Side-chain preferences of a nanobody modelled against a cupin type-2 domain

A tyrosine, the only one in a site rich in histidine and glutamate, is the most distinctive residue on the face of the cupin type-2 domain-containing protein considered here. The binder is a 119-residue nanobody (VHH). All structures and outcomes are computed rather than measured, each effect coming from a comparison of predicted interfaces.

Target sequence: MVSLQSLDDLEGEPHAELFPGEEPQTIRLSLDEGEEIAPHQHPDRQIVFHQLSGAVDVTLGEETYELSPGDVARFDGDQYVSPKARSDSEALLVLAPREE

Starting nanobody: QVQLVESGGGLVQAGGSLRLSCAASGSVSGILYMGWYRQAPGKQRELVAAITNDGRAFYADSVKGRFTISRDNAKNTVYLQMNSLKPGDTAVYYCNLLLEPNLRLNTYWGQGTQVTVSS

Modelled complex:
Amino acid sequence: MVSLQSLDDLEGEPHAELFPGEEPQTIRLSLDEGEEIAPHQHPDRQIVFHQLSGAVDVTLGEETYELSPGDVARFDGDQYVSPKARSDSEALLVLAPREE
Amino acid sequence: QVQLVESGGGLVQAGGSLRLSCAASGSVSGILYMGWYRQAPGKQRELVAAITNDGRAFYADSVKGRFTISRDNAKNTVYLQMNSLKPGDTAVYYCNLLLEPNLRLNTYWGQGTQVTVSS
Repeated sequence: MVSLQSLDDLEGEPHAELFPGEEPQTIRLSLDEGEEIAPHQHPDRQIVFHQLSGAVDVTLGEETYELSPGDVARFDGDQYVSPKARSDSEALLVLAPREE
Repeated sequence: QVQLVESGGGLVQAGGSLRLSCAASGSVSGILYMGWYRQAPGKQRELVAAITNDGRAFYADSVKGRFTISRDNAKNTVYLQMNSLKPGDTAVYYCNLLLEPNLRLNTYWGQGTQVTVSS
């Protein structure tokens, strides 16, 4: 059995859930140029951030990483994460339980 | 559903102070942060300050040392104390809330409160 979702069919910004309530949590992040999400944590999560279009600066604690289309970052959700779009952008995020 | 109601805006002379508050009501659980953004005419909405679930505050460089964010978790209310106001602080200020109850990440915005700083 498969759960199938198209990114263009989702509702919600900046975050849209692909499979609400299901693990691994899967999110479309949509940001307009210059838009920034305040620093926050996702405790006990491992995060995969796949940049699909546009460019985003992702700040993790005190370090900032520029992601361009096709870039994939993997990081610990216990860090304070803050994405800021350099241009209109979309990314796919997967938040998985951390290994025990 | 969550509703956010901002209050405390108004007209103030440069150098003055205002205190904004934002009360969240409805199905409020799983807060990741509460915060304030602002938007001046013809400009993009920008982050001003946020306070995370664990109580750590973050500020835009333009307001550090002048603005203080705080919260009352029992009332689901966030406050922004704005001191030493400048004409460049003139904007509509929006309360913002990021929630994640039951693996559902949602963002909520208030309707905004006008702050006008005269020179």

Numbering is sequential along each chain, not by an antibody scheme. Initially, the binder's CDR1 lies over target His40, CDR2 surrounds target Tyr80, and CDR3 reaches from target Pro14 to Ile27 and on to His40 and His42. Framework residues meet the target between Glu33 and Ala38. Every trial mutates the binder and is compared with the baseline, the best design up to that point.

Trial 1. Arg56Val/Arg104Gln replaces a CDR2 arginine resting on target Tyr80 and a CDR3 arginine resting on target Pro20. The variant outperforms the starting design in silico and becomes the baseline. Val56 keeps the tyrosine contact, while Gln104 only grazes target Glu17 and Gln25. Neither arginine forms a salt bridge, so their charges may be dispensable, although the gain cannot be assigned to either mutation.

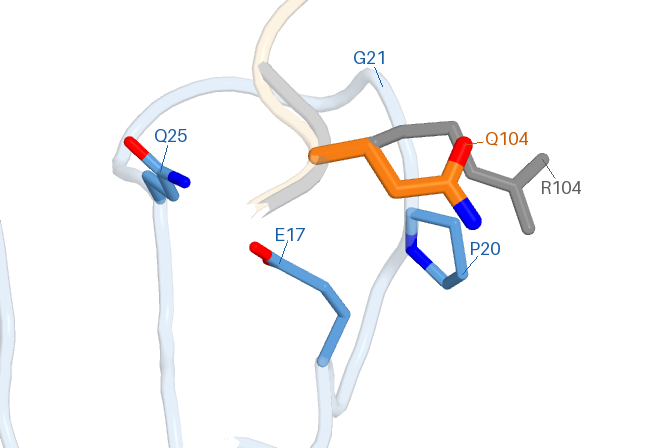
Arg104Gln near target Glu17, Pro20, Gly21 and Gln25, with the old side chain in gray, the new one in orange and target residues in blue. Each close-up shows one of several predicted models, with close polar atoms joined by dashes; the text follows the consensus of the predictions, so the two can differ.

Trial 2. Tyr33Glu alters a CDR1 ring that lies against target Ile37, Ala38 and His40. In silico, the design underperforms by a wide margin. Glu33 merely brushes target Ala38, Pro39 and His40, binder Leu32 leaves His40, and binder Asp54 loses its hydrogen bond to target Tyr80. A flexible carboxylate is probably a poor substitute for a broad aromatic surface on this partly nonpolar patch.

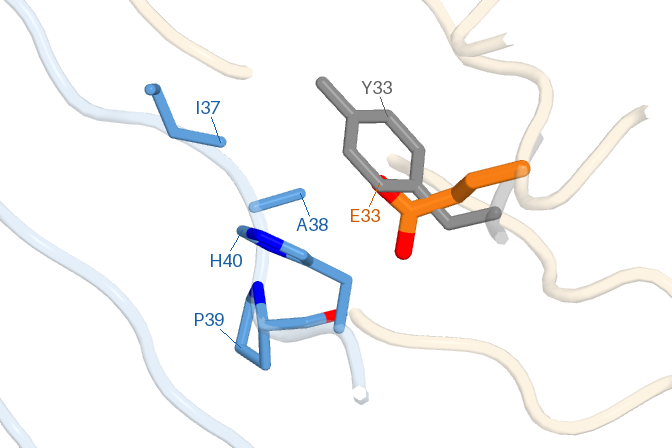
Tyr33Glu beside target Ile37, Ala38, Pro39 and His40.

Trial 3. Glu100Ala/Leu103His changes two CDR3 residues, the first hydrogen-bonded to target Gln25 and the second touching target Gly21 and Glu23. The pair underperforms the baseline. Ala100 has no lasting contact, and His103 lies against target Arg45, its backbone bonding to Gln25. Loss of the side-chain hydrogen bond or of the leucine's fit could be responsible.

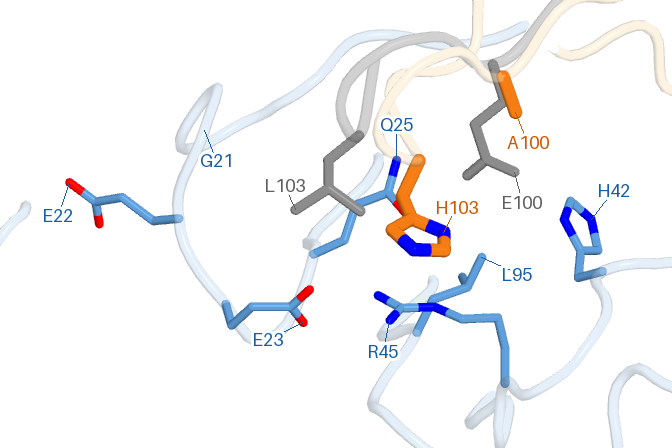
Glu100Ala/Leu103His among target Gly21, Glu23, Gln25, His42 and Arg45.

Trial 4. Leu32Ile exchanges the CDR1 leucine on target His40 for its isomer, and the result underperforms in silico. Ile32 still reaches the histidine, but the hydrogen bond from binder Asp54 to target Tyr80 disappears. Branching nearer the backbone may shift CDR1 enough to disturb neighbouring CDR2.

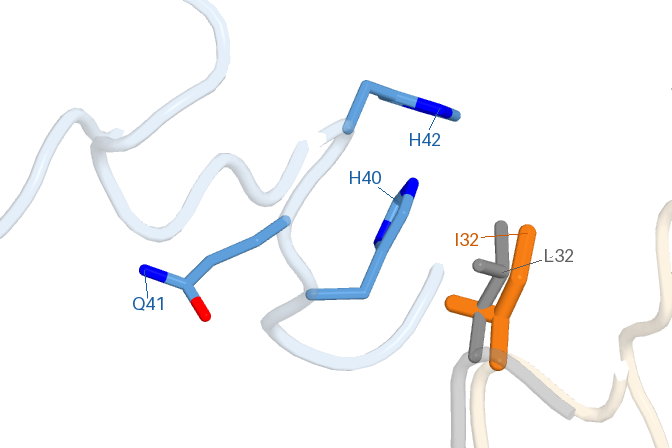
Leu32Ile next to target His40, Gln41 and His42.

Trial 5. Asn102Asp/Leu103Val acts on CDR3, where the asparagine skims target Gly21 and the leucine covers Gly21 and Glu23. This variant underperforms severely. It cannot be placed reliably on the target, so its contacts are unknown. An added negative charge near target Glu22 and Glu23 and a shorter hydrophobic side chain are both plausible causes.

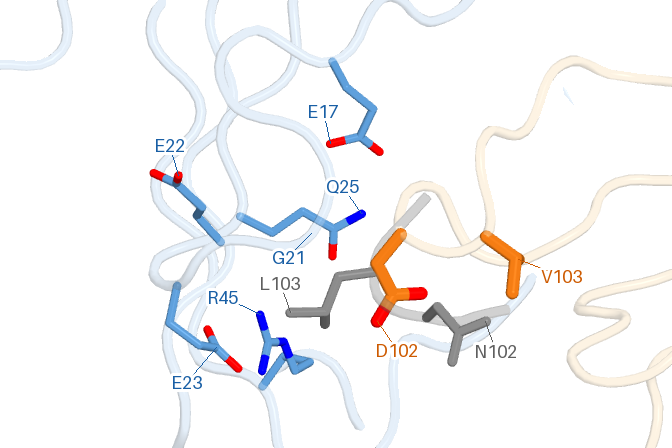
Asn102Asp/Leu103Val, superposed on the earlier design's pose, with target Gly21, Glu22, Glu23 and Gln25.

Trial 6. Asn102His changes only the residue that skims target Gly21. The variant performs on a par with the baseline and is not retained. His102 is equally peripheral, and new contacts from binder Leu103 to target Glu22 and binder Gln104 to target Glu17 bring no evident benefit. The position appears to have room for a larger, largely uncharged side chain.

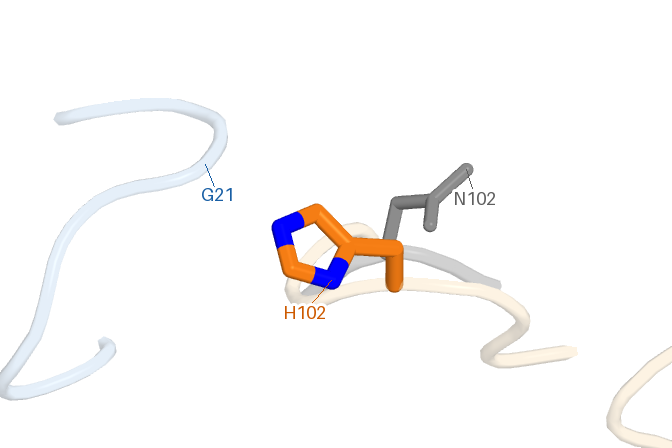
Asn102His beside target Gly21.

Trial 7. Glu100Asn replaces the acid that hydrogen-bonds to target Gln25 and, in the starting model, sits close to target Glu17. The design outperforms in silico, and Asn100 is carried forward. The amide preserves the hydrogen bond, while binder Leu103 extends its contact to target Glu22 and Gln25. The likely advantage is that a polar partner for Gln25 remains without a negative charge on an acidic surface.

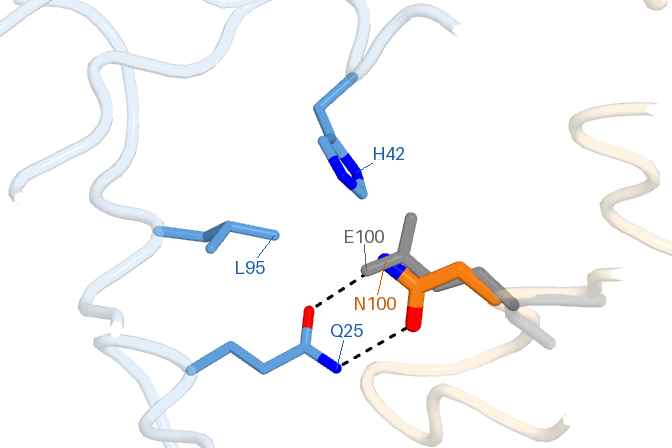
Glu100Asn with target Gln25, His42 and Leu95.

Trial 8. Leu98Ile modifies the CDR3 leucine that meets target His40. Despite the conservative chemistry, it underperforms heavily. Ile98 leaves the histidine and makes only glancing contact with target His15 and Ile37. Binder Leu32 also loses His40, and the backbone of binder Leu103 bonds to target Gly21 in place of Gln25. Side-chain shape, beyond hydrophobicity alone, seems to govern the fit around His40.

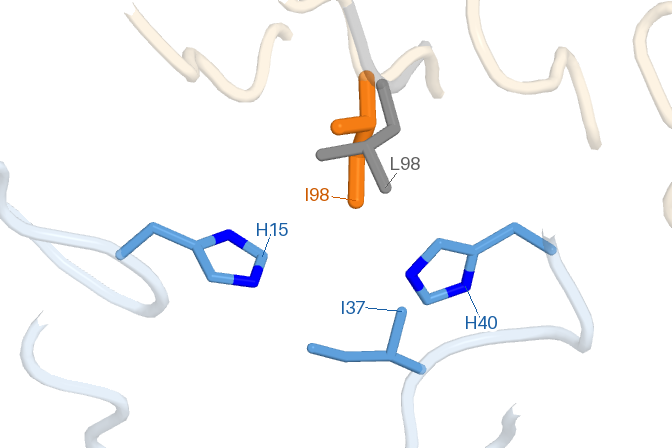
Leu98Ile among target His15, Ile37 and His40.

Trial 9. Thr52Phe/Leu103Met combines a change at the CDR2 threonine touching target Tyr80 with one at the leucine spanning target Gly21 to Glu23 and Gln25. The combination falls far short, underperforming the baseline in silico. Met103 reproduces the leucine's contacts. Phe52 reaches target Pro39 as well as Tyr80, but binder Asp54 and Phe58 no longer lie against the tyrosine. This suggests crowding by the new ring, though neither mutation is tested alone.

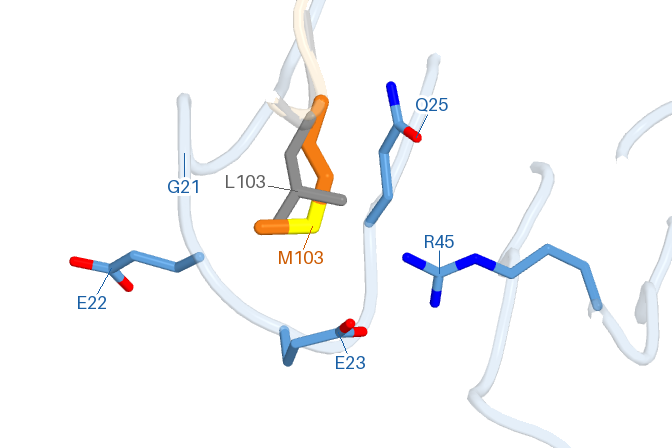
Leu103Met with target Gly21, Glu22, Glu23, Gln25 and Arg45.

Trial 10. Leu99Gln/Asn106Ser alters two CDR3 residues that have no persistent contact with the target. The variant outperforms the baseline in silico and replaces it. Neither new side chain engages the target, although binder Gln104 now settles against target Glu17. The contacts do little to explain the gain, which may reflect an indirect effect on loop conformation.

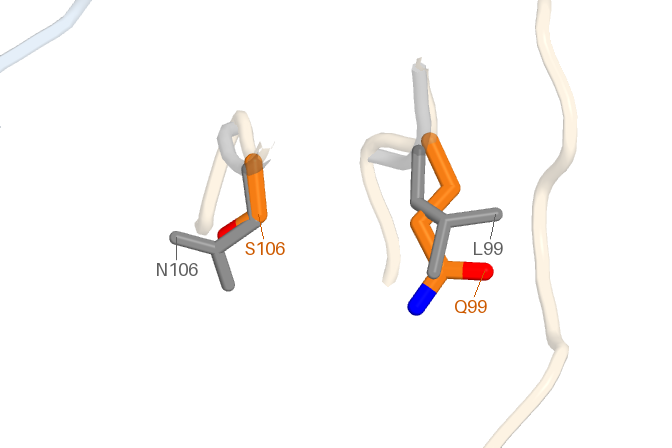
Leu99Gln/Asn106Ser, with no target residue near enough to be drawn.

Trial 11. Asn100Val/Leu105Gly removes the amide bonded to target Gln25 and a CDR3 leucine that nestles among target His15, Ile27 and His42, its backbone bonded to Glu17. The design underperforms greatly, and no dependable binding mode is predicted. Valine cannot make the side-chain hydrogen bond, and glycine both vacates the leucine's niche and adds flexibility, so either mutation may contribute.

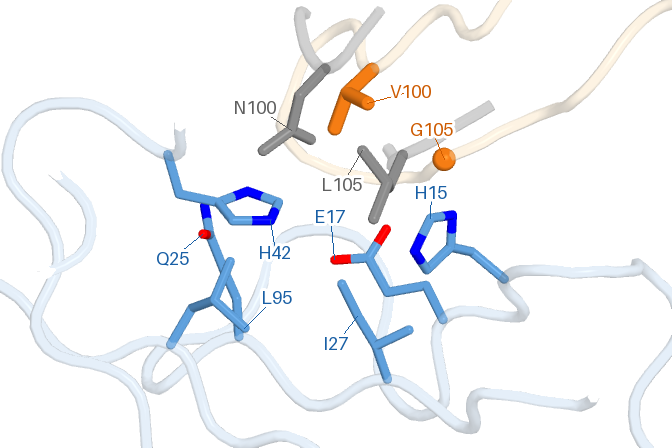
Asn100Val/Leu105Gly with target His15, Glu17, Gln25, Ile27 and His42.

Trial 12. Leu105Asn places an amide of similar size at the leucine held by target His15, Ile27 and His42. On its own, this mutation underperforms by a large margin. The nanobody shifts, Asn105 bonds to the backbone of target Glu13, and binder Pro101 takes over His15 and Ile27. Binder Tyr33 loses target His40, and binder Gln44 loses target Glu33 and Gly34. A nonpolar side chain at 105 therefore appears to anchor the whole pose.

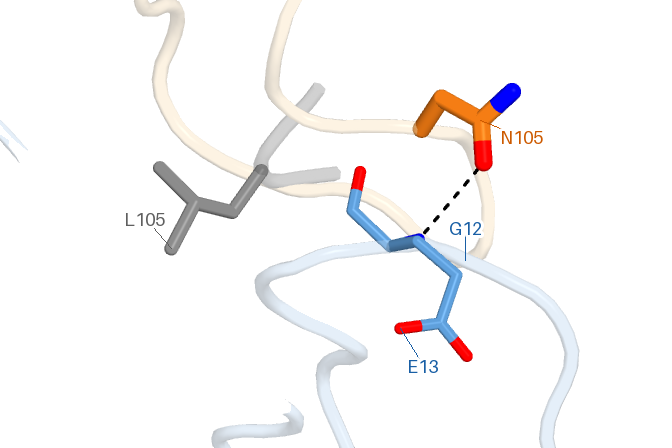
Leu105Asn, with the old binder superposed on the new pose, near target Gly12 and Glu13.

Trial 13. Thr107Tyr enlarges the CDR3 residue that rests on target Pro14. In silico the design is comparable to the baseline, which stands. Tyr107 keeps Pro14 and also reaches target Ile37. This edge of the interface seems to accommodate bulk without rewarding it.

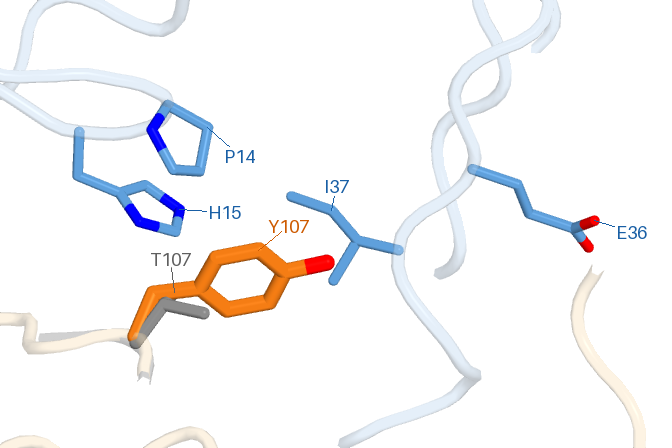
Thr107Tyr with target Pro14, His15, Glu36 and Ile37.

Trial 14. Thr52Met/Leu103His replaces the threonine on target Tyr80 and the leucine lying along target Gly21 to Glu23 and Gln25. The pair underperforms markedly. Met52 spreads onto target Pro39 and His40, while His103 gains a hydrogen bond to target Glu23 but loses Glu22. The added contacts do not account for the decline. Trial 9 also enlarges residue 52 and trial 3 also contains His103, so both mutations remain suspect.

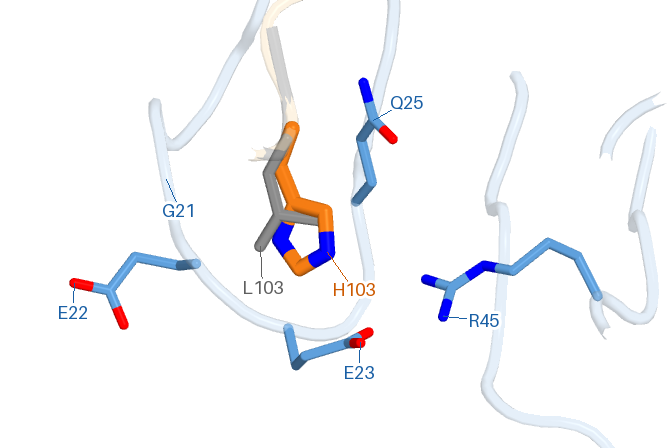
Leu103His beside target Gly21, Glu22, Glu23, Gln25 and Arg45.

Trial 15. Tyr33Ile/Phe58Val substitutes two aromatic residues, the CDR1 tyrosine on target Ile37, Ala38 and His40 and the CDR2 phenylalanine on target Pro39 and Tyr80. The variant strongly underperforms in silico. Ile33 retains only His40 and Val58 only Pro39. Binder Val56 also leaves target Tyr80, and binder Asp54 loses its hydrogen bond to it. In keeping with trial 2, smaller side chains probably cannot cover the surface that the rings span.

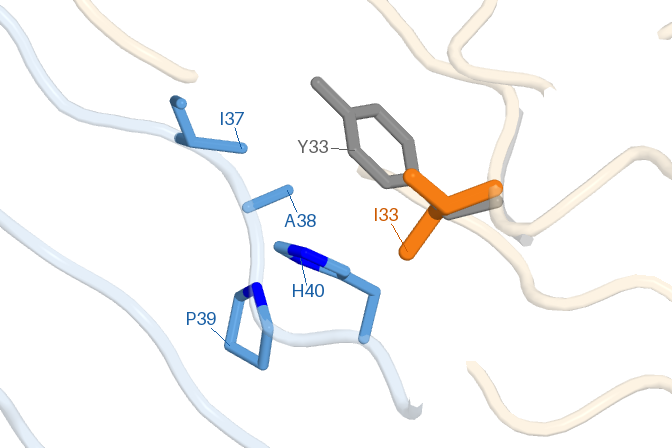
Tyr33Ile with target Ile37, Ala38, Pro39 and His40.

Trial 16. Thr52Val/Asn100Asp makes shape-preserving changes to the residues that touch target Tyr80 and bond to target Gln25, respectively. Performance is essentially unchanged, and the baseline is kept. Both interactions survive, but Asp100 brings negative charge near target Glu17, binder Gln104 leaves that residue, and the backbone bond of binder Leu103 moves to target Gly21. Any charge penalty is presumably small with this short acid, or is offset by Val52.

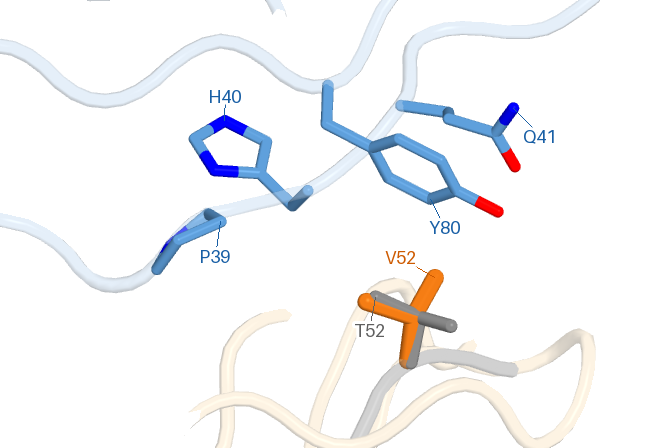
Thr52Val near target Pro39, His40, Gln41 and Tyr80.

Trial 17. Val56Glu/Asn100Glu introduces acids at the valine against target Tyr80 and the asparagine bonded to target Gln25. The baseline outperforms this variant in silico. Both contacts persist, but Glu100 lies close to target Glu17, binder Gln104 loses Glu17, and binder Leu103 no longer rests on Gln25. Repulsion would agree with trial 7, although Glu56 may add its own cost.

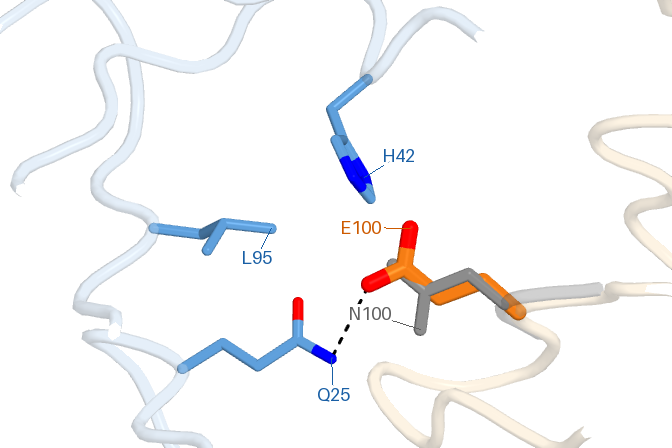
Asn100Glu with target Gln25, His42 and Leu95.

Trial 18. Asp54Glu/Leu105Lys lengthens the CDR2 acid that bonds to target Tyr80 and charges the position enclosed by target His15, Ile27 and His42. The design underperforms drastically. Neither new residue holds a contact, binder Leu32 and Thr52 lose target His40 and Tyr80, and binder Pro101 moves onto target Ile27. The resemblance to trial 12 points to the missing leucine, without excluding an effect of Glu54.

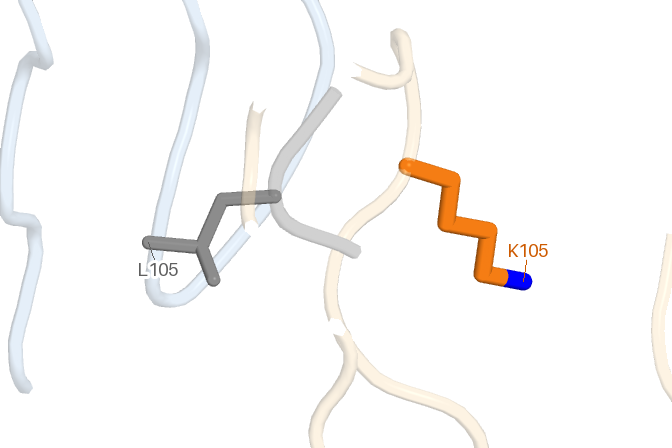
Asp54Glu/Leu105Lys shown at Leu105Lys, with the old binder superposed on the new pose and no target residue near enough to be drawn.

Trial 19. Thr52Val/Thr107Ser changes the threonines that touch target Tyr80 and Pro14, respectively. The variant roughly matches the baseline and is not adopted. Val52 maintains its contact, whereas Ser107 only brushes the proline. Together with trials 13 and 16, this suggests that the hydroxyl at 52 is dispensable and that size matters little at 107.

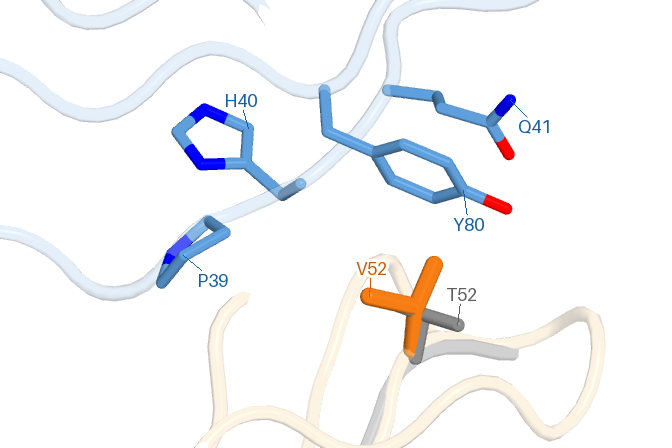
Thr52Val with target Pro39, His40, Gln41 and Tyr80.

The best design overall is that of trial 10, carrying Arg56Val/Leu99Gln/Glu100Asn/Arg104Gln/Asn106Ser. It far outperforms the starting nanobody in silico, and its interface is predicted with confidence.

Final nanobody: QVQLVESGGGLVQAGGSLRLSCAASGSVSGILYMGWYRQAPGKQRELVAAITNDGVAFYADSVKGRFTISRDNAKNTVYLQMNSLKPGDTAVYYCNLLQNPNLQLSTYWGQGTQVTVSS

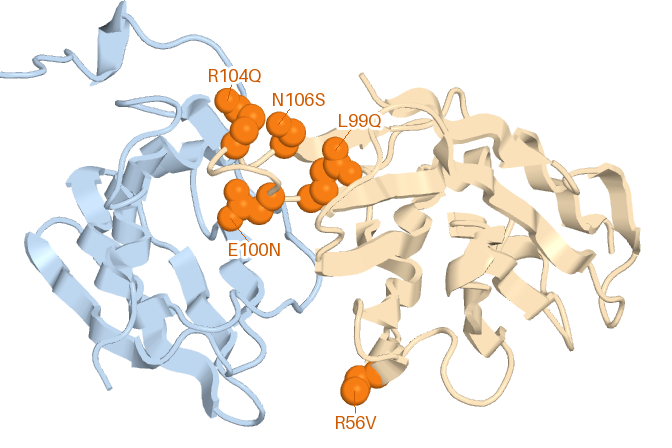
The final complex, with the target in pale blue, the binder in pale orange and the side chains that differ from the start as orange spheres.

The predictions favor a binder that fills the niche formed by target His15, Ile27 and His42 with leucine at 105, and that surrounds target His40 with Leu32, Tyr33 and Leu98. Even isoleucine is disfavored in place of Leu32 or Leu98. Around target Tyr80, the preferred arrangement is a compact threonine or valine at 52, hydrogen-bonding Asp54, Val56 and aromatic Phe58, though this rests on paired mutations. Binder framework residues Tyr37, Gln44 and Leu47 also contribute contacts, but their alternatives are untested.

Along the acidic stretch of the target, the models favor neutral Asn100 as a partner for target Gln25, and no variant replacing Leu103 matches its baseline. Binder position 107 is permissive, 102 accepts histidine, and the gain with Gln99 and Ser106 shows that residues outside the contact surface can matter. The changes to avoid, on these predictions, are a polar or absent side chain at 105, loss of the aromatic rings, altered branching beside target His40, glutamate at 100 and, less certainly, bulk at 52.